A minibinder for the copper chaperone PCu(A)C

The target was the copper chaperone PCu(A)C from Hyphomicrobiales.

Target sequence: MKRLFTPVLMFTLSLAAGPAAFAHDYSAGDLQIDHPWSRATPMVAPVAGGYLKITNTGAESDTFLGGSSPIATAVEVHESTLQDGVARMRLLTAGVTIKPGETVELAPGATHLMFIKPTKVFKEGEKVEATLRFEKAGEIKVEFAVQGMGAKQPAENEDHQGHGATP

Starting binder sequence: MTELEKEVMKDLKEFREFLKLLKDDFSEEQIEKYDKRLENAKTVTEKLEIAREASLEYLEENGEAGKNKGPMEFFLMIANYYLRKLEQ

Predicted structure:
């Protein structure tokens, strides 16, 4: 008699329950949202950037439509593109589609969020509340962690504390 | 001048002051060129296009190592925002 029955049975049952194994900052249905962050601003600005990653673990596409914030007039999705050697920023009125299995990253110099007409300075170490909207998954409240003005990524993704010799 | 244009001019003034601080990352010749072009431009839209051009030139020349990469990306973002608003 082999004990393979018990390990195989327990193995499959235990692994099948593994949705809790995805340690992400936020979830909205089948969407996983990681590390909402922003950069500090030197003054109250007409806009401030917002960045994050969205992973679609579901079988259907969804669309990120932007959001809202109590400290801004709007939270919009924009993209940076090059046209005739000139960088341009465009409002993505239709949002960003996230296909099944896809991860979309919003980052400085790429697709990103903009807080429009924020009512305060974004100070390093503070958090800014926003509600993200998805066409299918609906709304989810998140906090954007404000990083330094030159930040390229959220602090958790650094190999060491700003000790990268490159910057 | 509209309220939007007043906001733009306020932020362009900040950009011009910041531009003068770039001596390590921009040549004095580049700083003078862009400051003069900003002064001589006739419209708020033209001034914003010049500010965007200056920001892009800085970022292209200095890349990831630029001491003022963050501030220049900030000014690029607000220039693009204002240009979009003024097109409406």

Every structure and binding outcome described here was computed rather than measured.

With F75W and N80E applied in binder helix 4, predicted binding was greatly enhanced. Phe75 had made no consistent contact, whereas the larger Trp75 reached target Met43. Glu80 lay against target Met89, as Asn80 had. Covering the methionine plausibly helped, although neither swap was tested alone. This variant became the parent sequence.

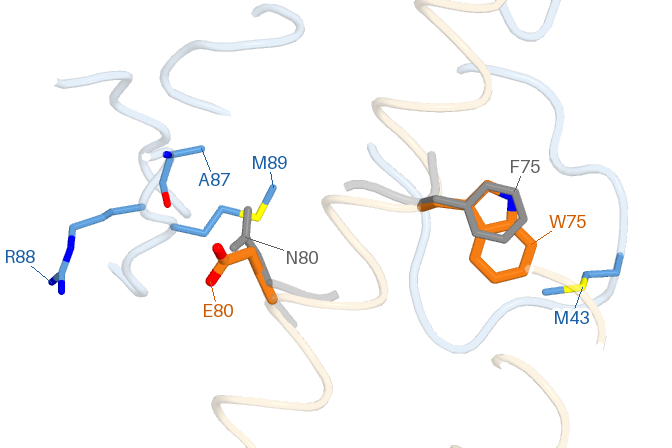
F75W and N80E near target Met43 and Met89, with old side chains gray, new ones orange and target residues blue. The close-ups each come from a single predicted structure, whose polar contacts are dashed; the discussion ignores those that don't recur across predictions.

The binder with D11N and L83F was expected to bind less avidly than the parent sequence. In helix 1, Asp11 had touched target Met43, while Asn11 met target Pro46 instead. Position 83 in helix 4 made no lasting contact either way, and the cause of the decline was unclear.

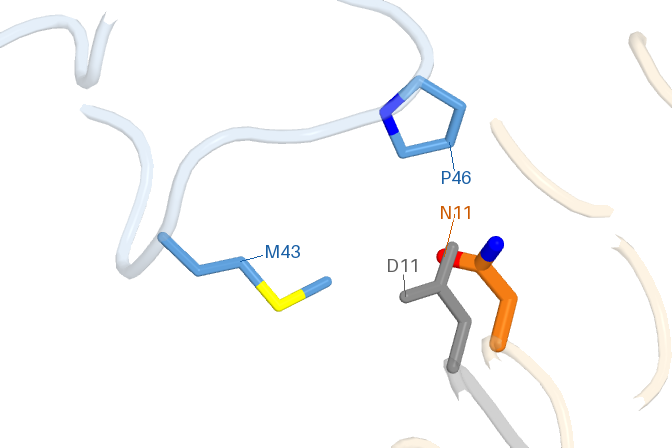
D11N beside target Met43 and Pro46.

Once G70E, W75I and Y82I were introduced in helix 4, the modelled interaction weakened sharply, leaving no reliable bound arrangement. Gly70 had grazed target Arg39, Met149 and Gly150, while Trp75 and Tyr82 had covered target Met43 and Pro46. Crowding at the glycine site or loss of the rings could have been responsible.

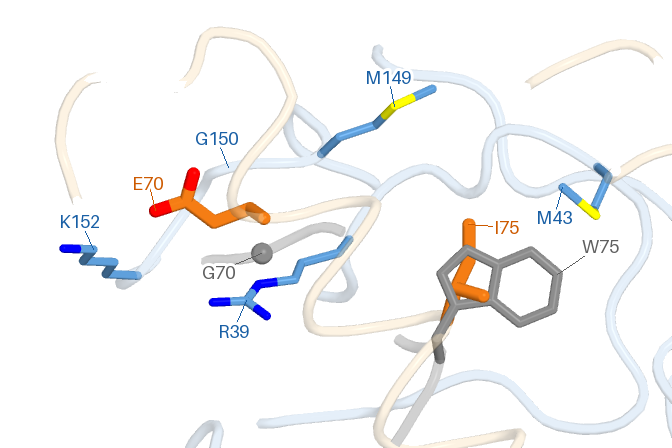
G70E and W75I near target Arg39, Met43, Met149 and Gly150.

In silico, the affinity of the M77F, I78D and Y81L variant fell far below that of the parent sequence. The original helix 4 residues had covered a nonpolar target patch including Pro46, Val47, Met114 and Ile116. The variant could not be placed with confidence. Burying aspartate there would probably be costly, though the other swaps may also have spoiled the fit.

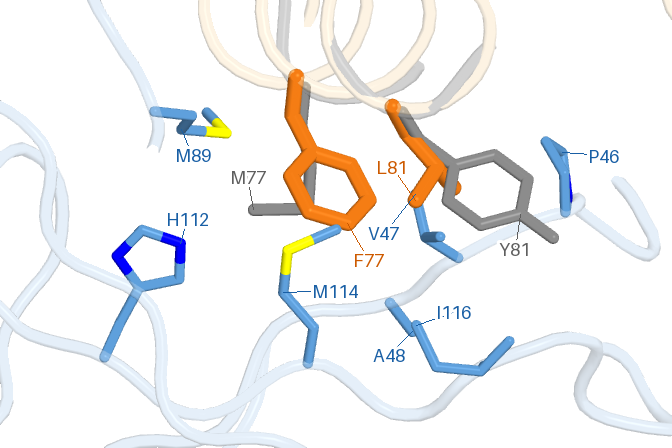
M77F and Y81L overlaid on the parent's pose, near target Val47, Met89, Met114 and Ile116.

With T45K, E64D and R84W applied, computed binding was much stronger. In helix 4, Arg84 gave up a salt bridge to target Glu76, and Trp84 spread across target His78, Met89, Arg90 and Leu91. Lys45 in helix 3 made no stable contact, and the shorter loop residue Asp64 lost a salt bridge to target Lys152 in this model. The tryptophan's broad nonpolar face was the likeliest contributor, though not isolated. All three swaps were carried forward.

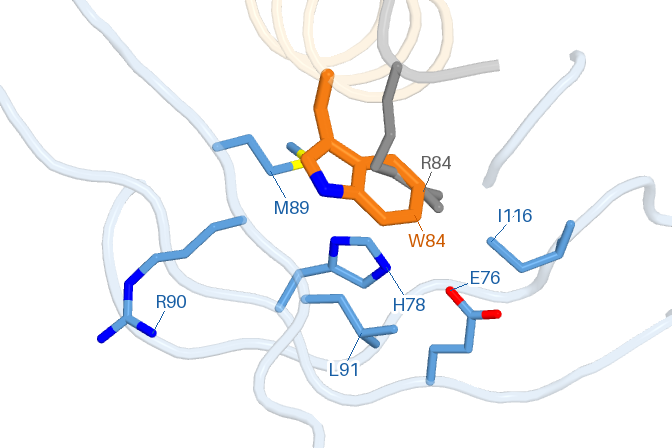
R84W among target Glu76, His78, Met89, Arg90 and Leu91.

The binder with R52K, Y81L and W84E was predicted to bind far less avidly than the parent sequence, and yielded no dependable complex. Arg52 in helix 3 had hydrogen-bonded to the backbone of target Ala87, and Tyr81 and Trp84 had covered the surface around target Met89. Removing both rings probably stripped away much of that packing.

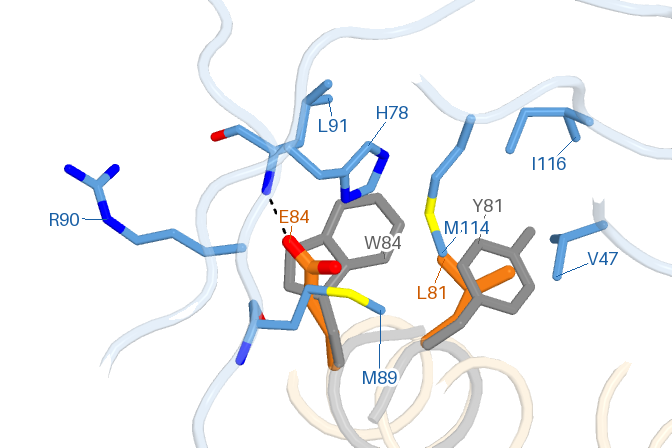
Y81L and W84E near target Val47, His78, Met89 and Leu91.

Once L56M, K69Y and W84N were introduced, the predicted interaction weakened greatly. Met56 in helix 3 added contact with target Val86, and Tyr69 in helix 4 rested on target Lys152, removing a like-charge pairing. Asn84, however, traded the tryptophan's broad packing for a hydrogen bond to the backbone of target Met89, apparently a poor exchange.

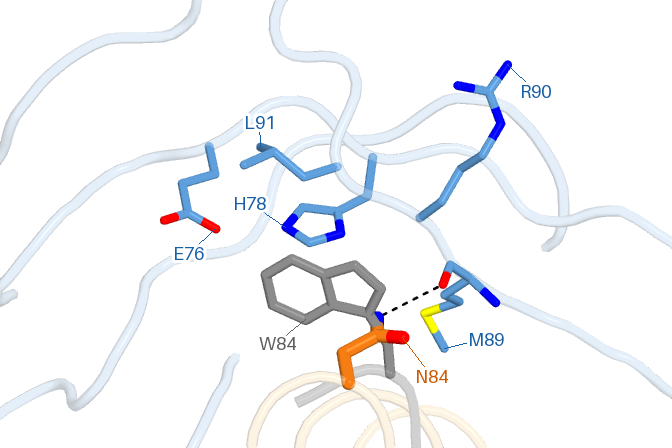
W84N beside target His78, Met89, Arg90 and Leu91.

In silico, the K69R variant's affinity improved over the parent sequence. Lys69 had merely sat near target Lys152. The longer Arg69 lay against target Gly150 and hydrogen-bonded to its backbone, which seemingly outweighed repulsion from target Arg39 and Lys152. The swap joined the parent sequence.

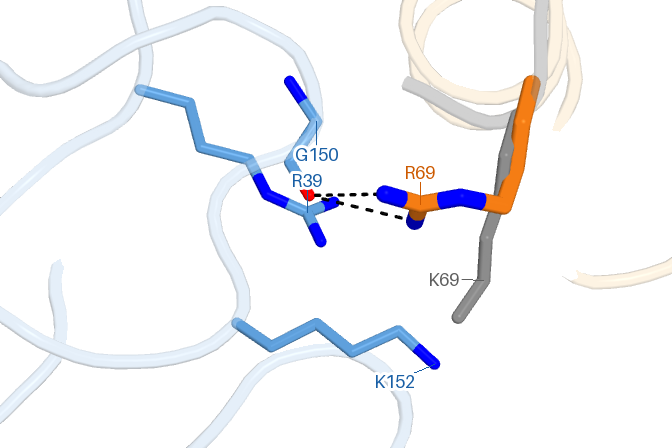
K69R near target Arg39, Gly150 and Lys152.

With L56F, D64L and E73N applied, modelled binding was greatly reduced. In the parent's model, Asp64 and helix 4 residue Glu73 formed salt bridges with target Lys152 and Arg39, and the neutral replacements lost both. Position 56 also shifted from target Ala87 to Leu82. Lost charge pairing was a reasonable explanation, though the bulkier Phe56 may have contributed.

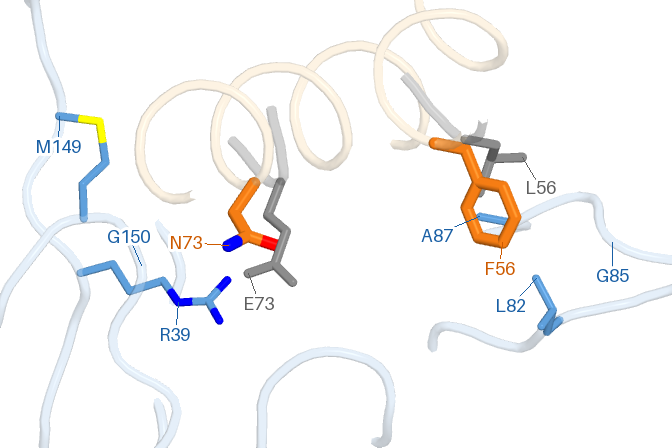
L56F and E73N near target Arg39, Leu82 and Ala87.

The binder with G70T and I78M was expected to bind much less avidly than the parent sequence, and its placement became uncertain. Gly70 had skimmed target Met149 and Gly150, and Ile78 had rested on target Pro46. The result again suggested little room at position 70 or a need for isoleucine's shape at 78, without separating the two.

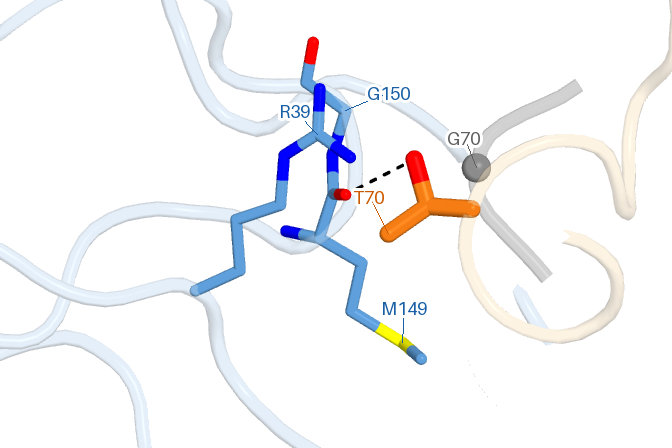
G70T beside target Arg39, Met149 and Gly150.

Once F74R was introduced in helix 4, the computed interaction weakened severely. Phe74 had nestled against the target loop residues Thr41, Pro42, Met43 and Ala45, of which Arg74 kept only Pro42. Binder Trp75 also lost its hold on target Met43. A flexible, charged chain evidently could not replace a flat ring on this largely nonpolar loop.

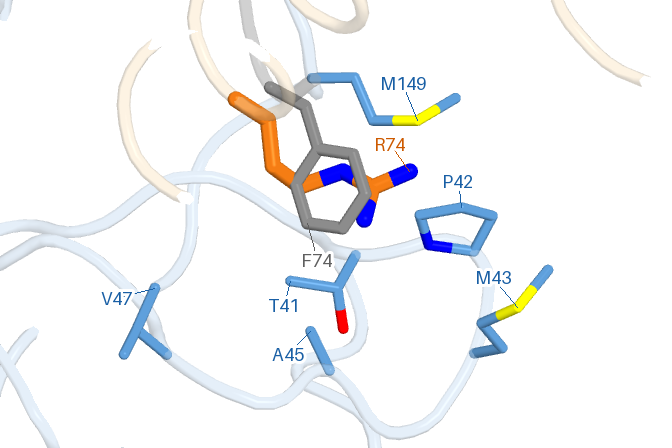
F74R against target Thr41, Pro42, Met43 and Ala45.

The predicted affinity of the P71W and F74Y variant was on par with the parent sequence. In helix 4, Trp71 kept the proline's contact with target Met149 and added Pro42. Tyr74 met target Pro42, Ala45 and Met149, but both it and Trp75 left target Met43. Gains and losses may have balanced, and the swaps were not kept.

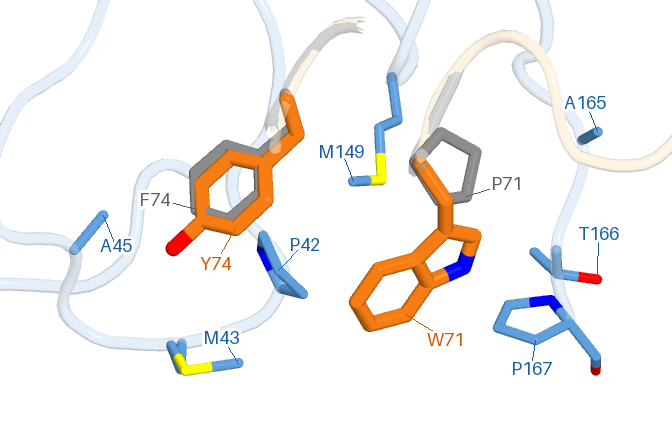
P71W and F74Y near target Pro42, Met43, Ala45 and Met149.

With R69K and P71K applied, predicted binding was maintained, and the parent sequence stood. Lys71 still lay on target Met149, presumably through its hydrocarbon stem. Lys69 lost the hydrogen bond to target Gly150, and the contacts did not explain why reversing the earlier gain cost so little here.

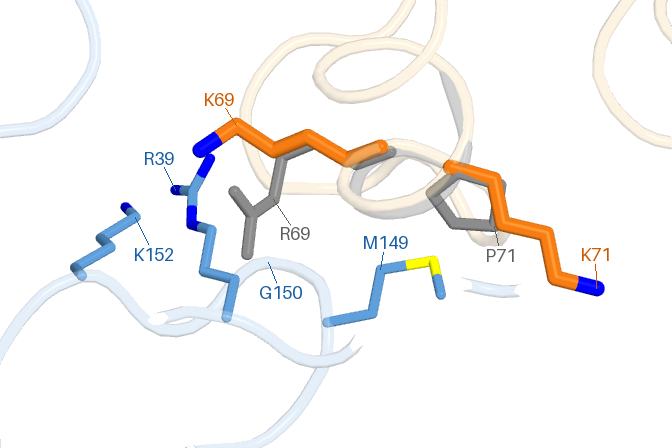
R69K and P71K near target Met149, Gly150 and Lys152.

The binder with L56E, R69K and E80A was expected to bind about as avidly as the parent sequence, and was not adopted. Lys69 again lost target Gly150, but Glu56 replaced packing against target Ala87 with a hydrogen bond to its backbone, perhaps in compensation. Ala80 still touched target Met89, suggesting that the glutamate was dispensable.

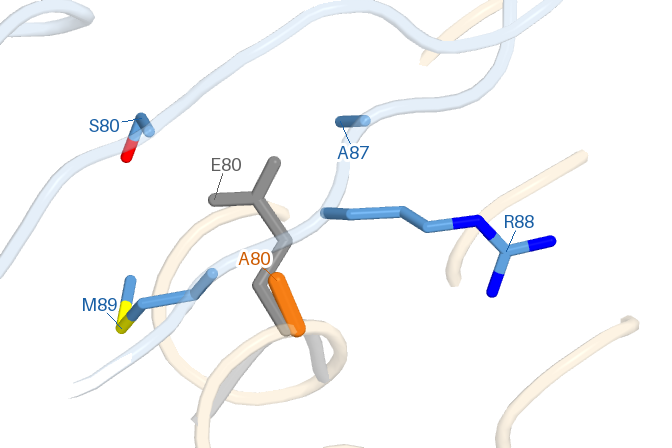
E80A beside target Ala87 and Met89.

Once W84L was introduced, the modelled interaction persisted essentially unaltered. Leu84 retained target Met89 and Arg90 while losing His78 and Leu91, so a smaller nonpolar side chain appeared sufficient. The parent sequence kept Trp84.

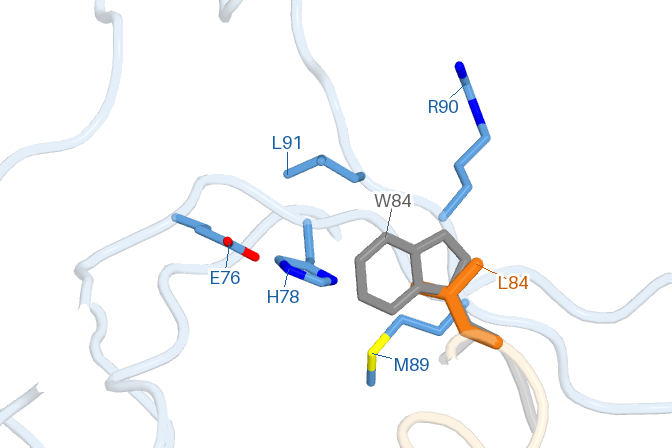
W84L among target His78, Met89, Arg90 and Leu91.

In silico, the affinity of the W75F, W84E and L86K variant declined steeply relative to the parent sequence. Phe75 scarcely reached target Met43, and position 86 in helix 4 remained without a settled contact. Glu84 touched target Arg90 and hydrogen-bonded to the Leu91 backbone, but left Met89. Poorer coverage of these two target methionines was a plausible cause.

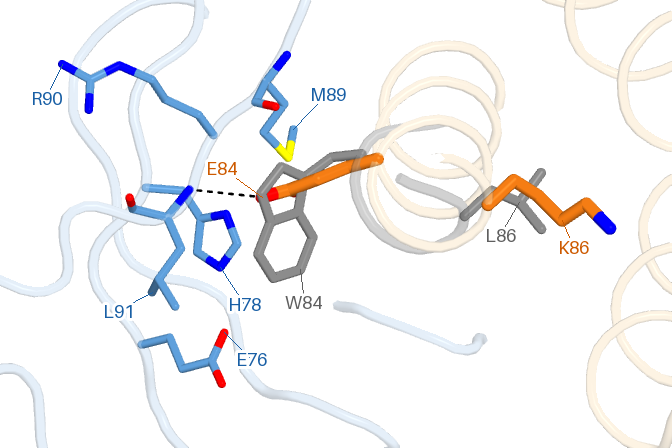
W84E and L86K with target Glu76, Met89, Arg90 and Leu91.

With R69Q applied, computed binding stayed about the same. Gln69 preserved the packing and backbone hydrogen bond at target Gly150, and binder Glu73 gained a salt bridge to target Lys152. Positive charge therefore seemed unnecessary at position 69. The parent sequence was unchanged.

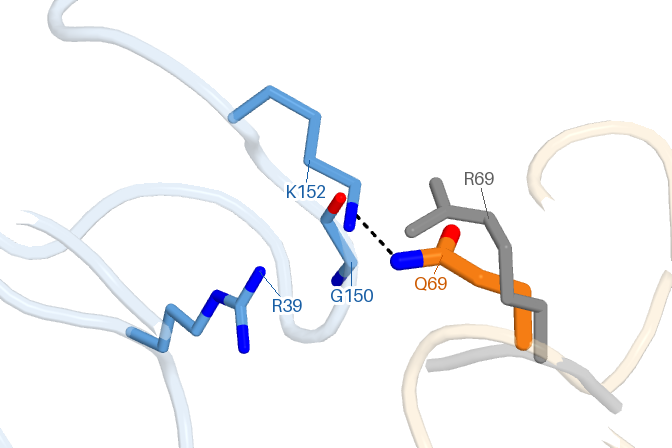
R69Q near target Arg39, Gly150 and Lys152.

The best design carried T45K, E64D, K69R, F75W, N80E and R84W. It was predicted to bind far better than the starting binder, through a confidently modelled interface.

Final binder sequence: MTELEKEVMKDLKEFREFLKLLKDDFSEEQIEKYDKRLENAKTVKEKLEIAREASLEYLEENGDAGKNRGPMEFWLMIAEYYLWKLEQ

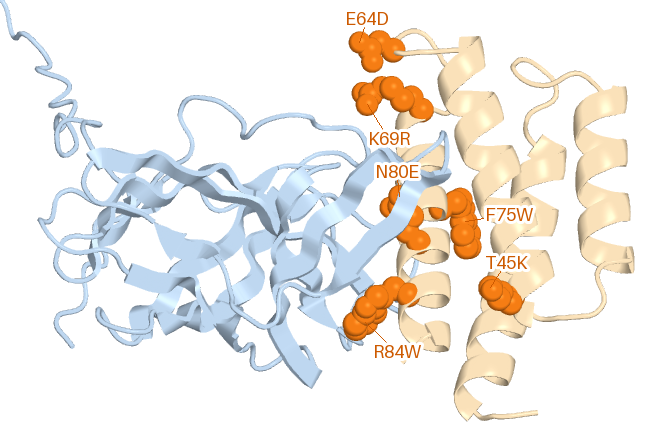
The final complex, with the target pale blue, the binder pale orange and side chains that differ from the start as orange spheres.

The predictions favored a binder whose helix 4 laid nonpolar side chains across the target's methionine-rich face. That meant an aromatic ring at binder position 74 against the target loop around Pro42, and tryptophan or leucine at 84 against target Met89. Combined swaps also supported, less directly, Trp75 on target Met43 and the retention of Met77, Ile78, Tyr81 and Tyr82 over the target patch around Pro46, Val47 and Met114.

At the rim, the models favored acidic binder residues at 64 and 73, facing target Lys152 and Arg39, and arginine or glutamine at 69 to reach the backbone of target Gly150, though lysine sufficed in some combinations. Binder positions 71 and 80 appeared tolerant. The clearest change to avoid was arginine at 74. Asparagine or glutamate at 84, leucine at 81, and replacements of Gly70 or Ile78 all accompanied large predicted losses, although always alongside other swaps.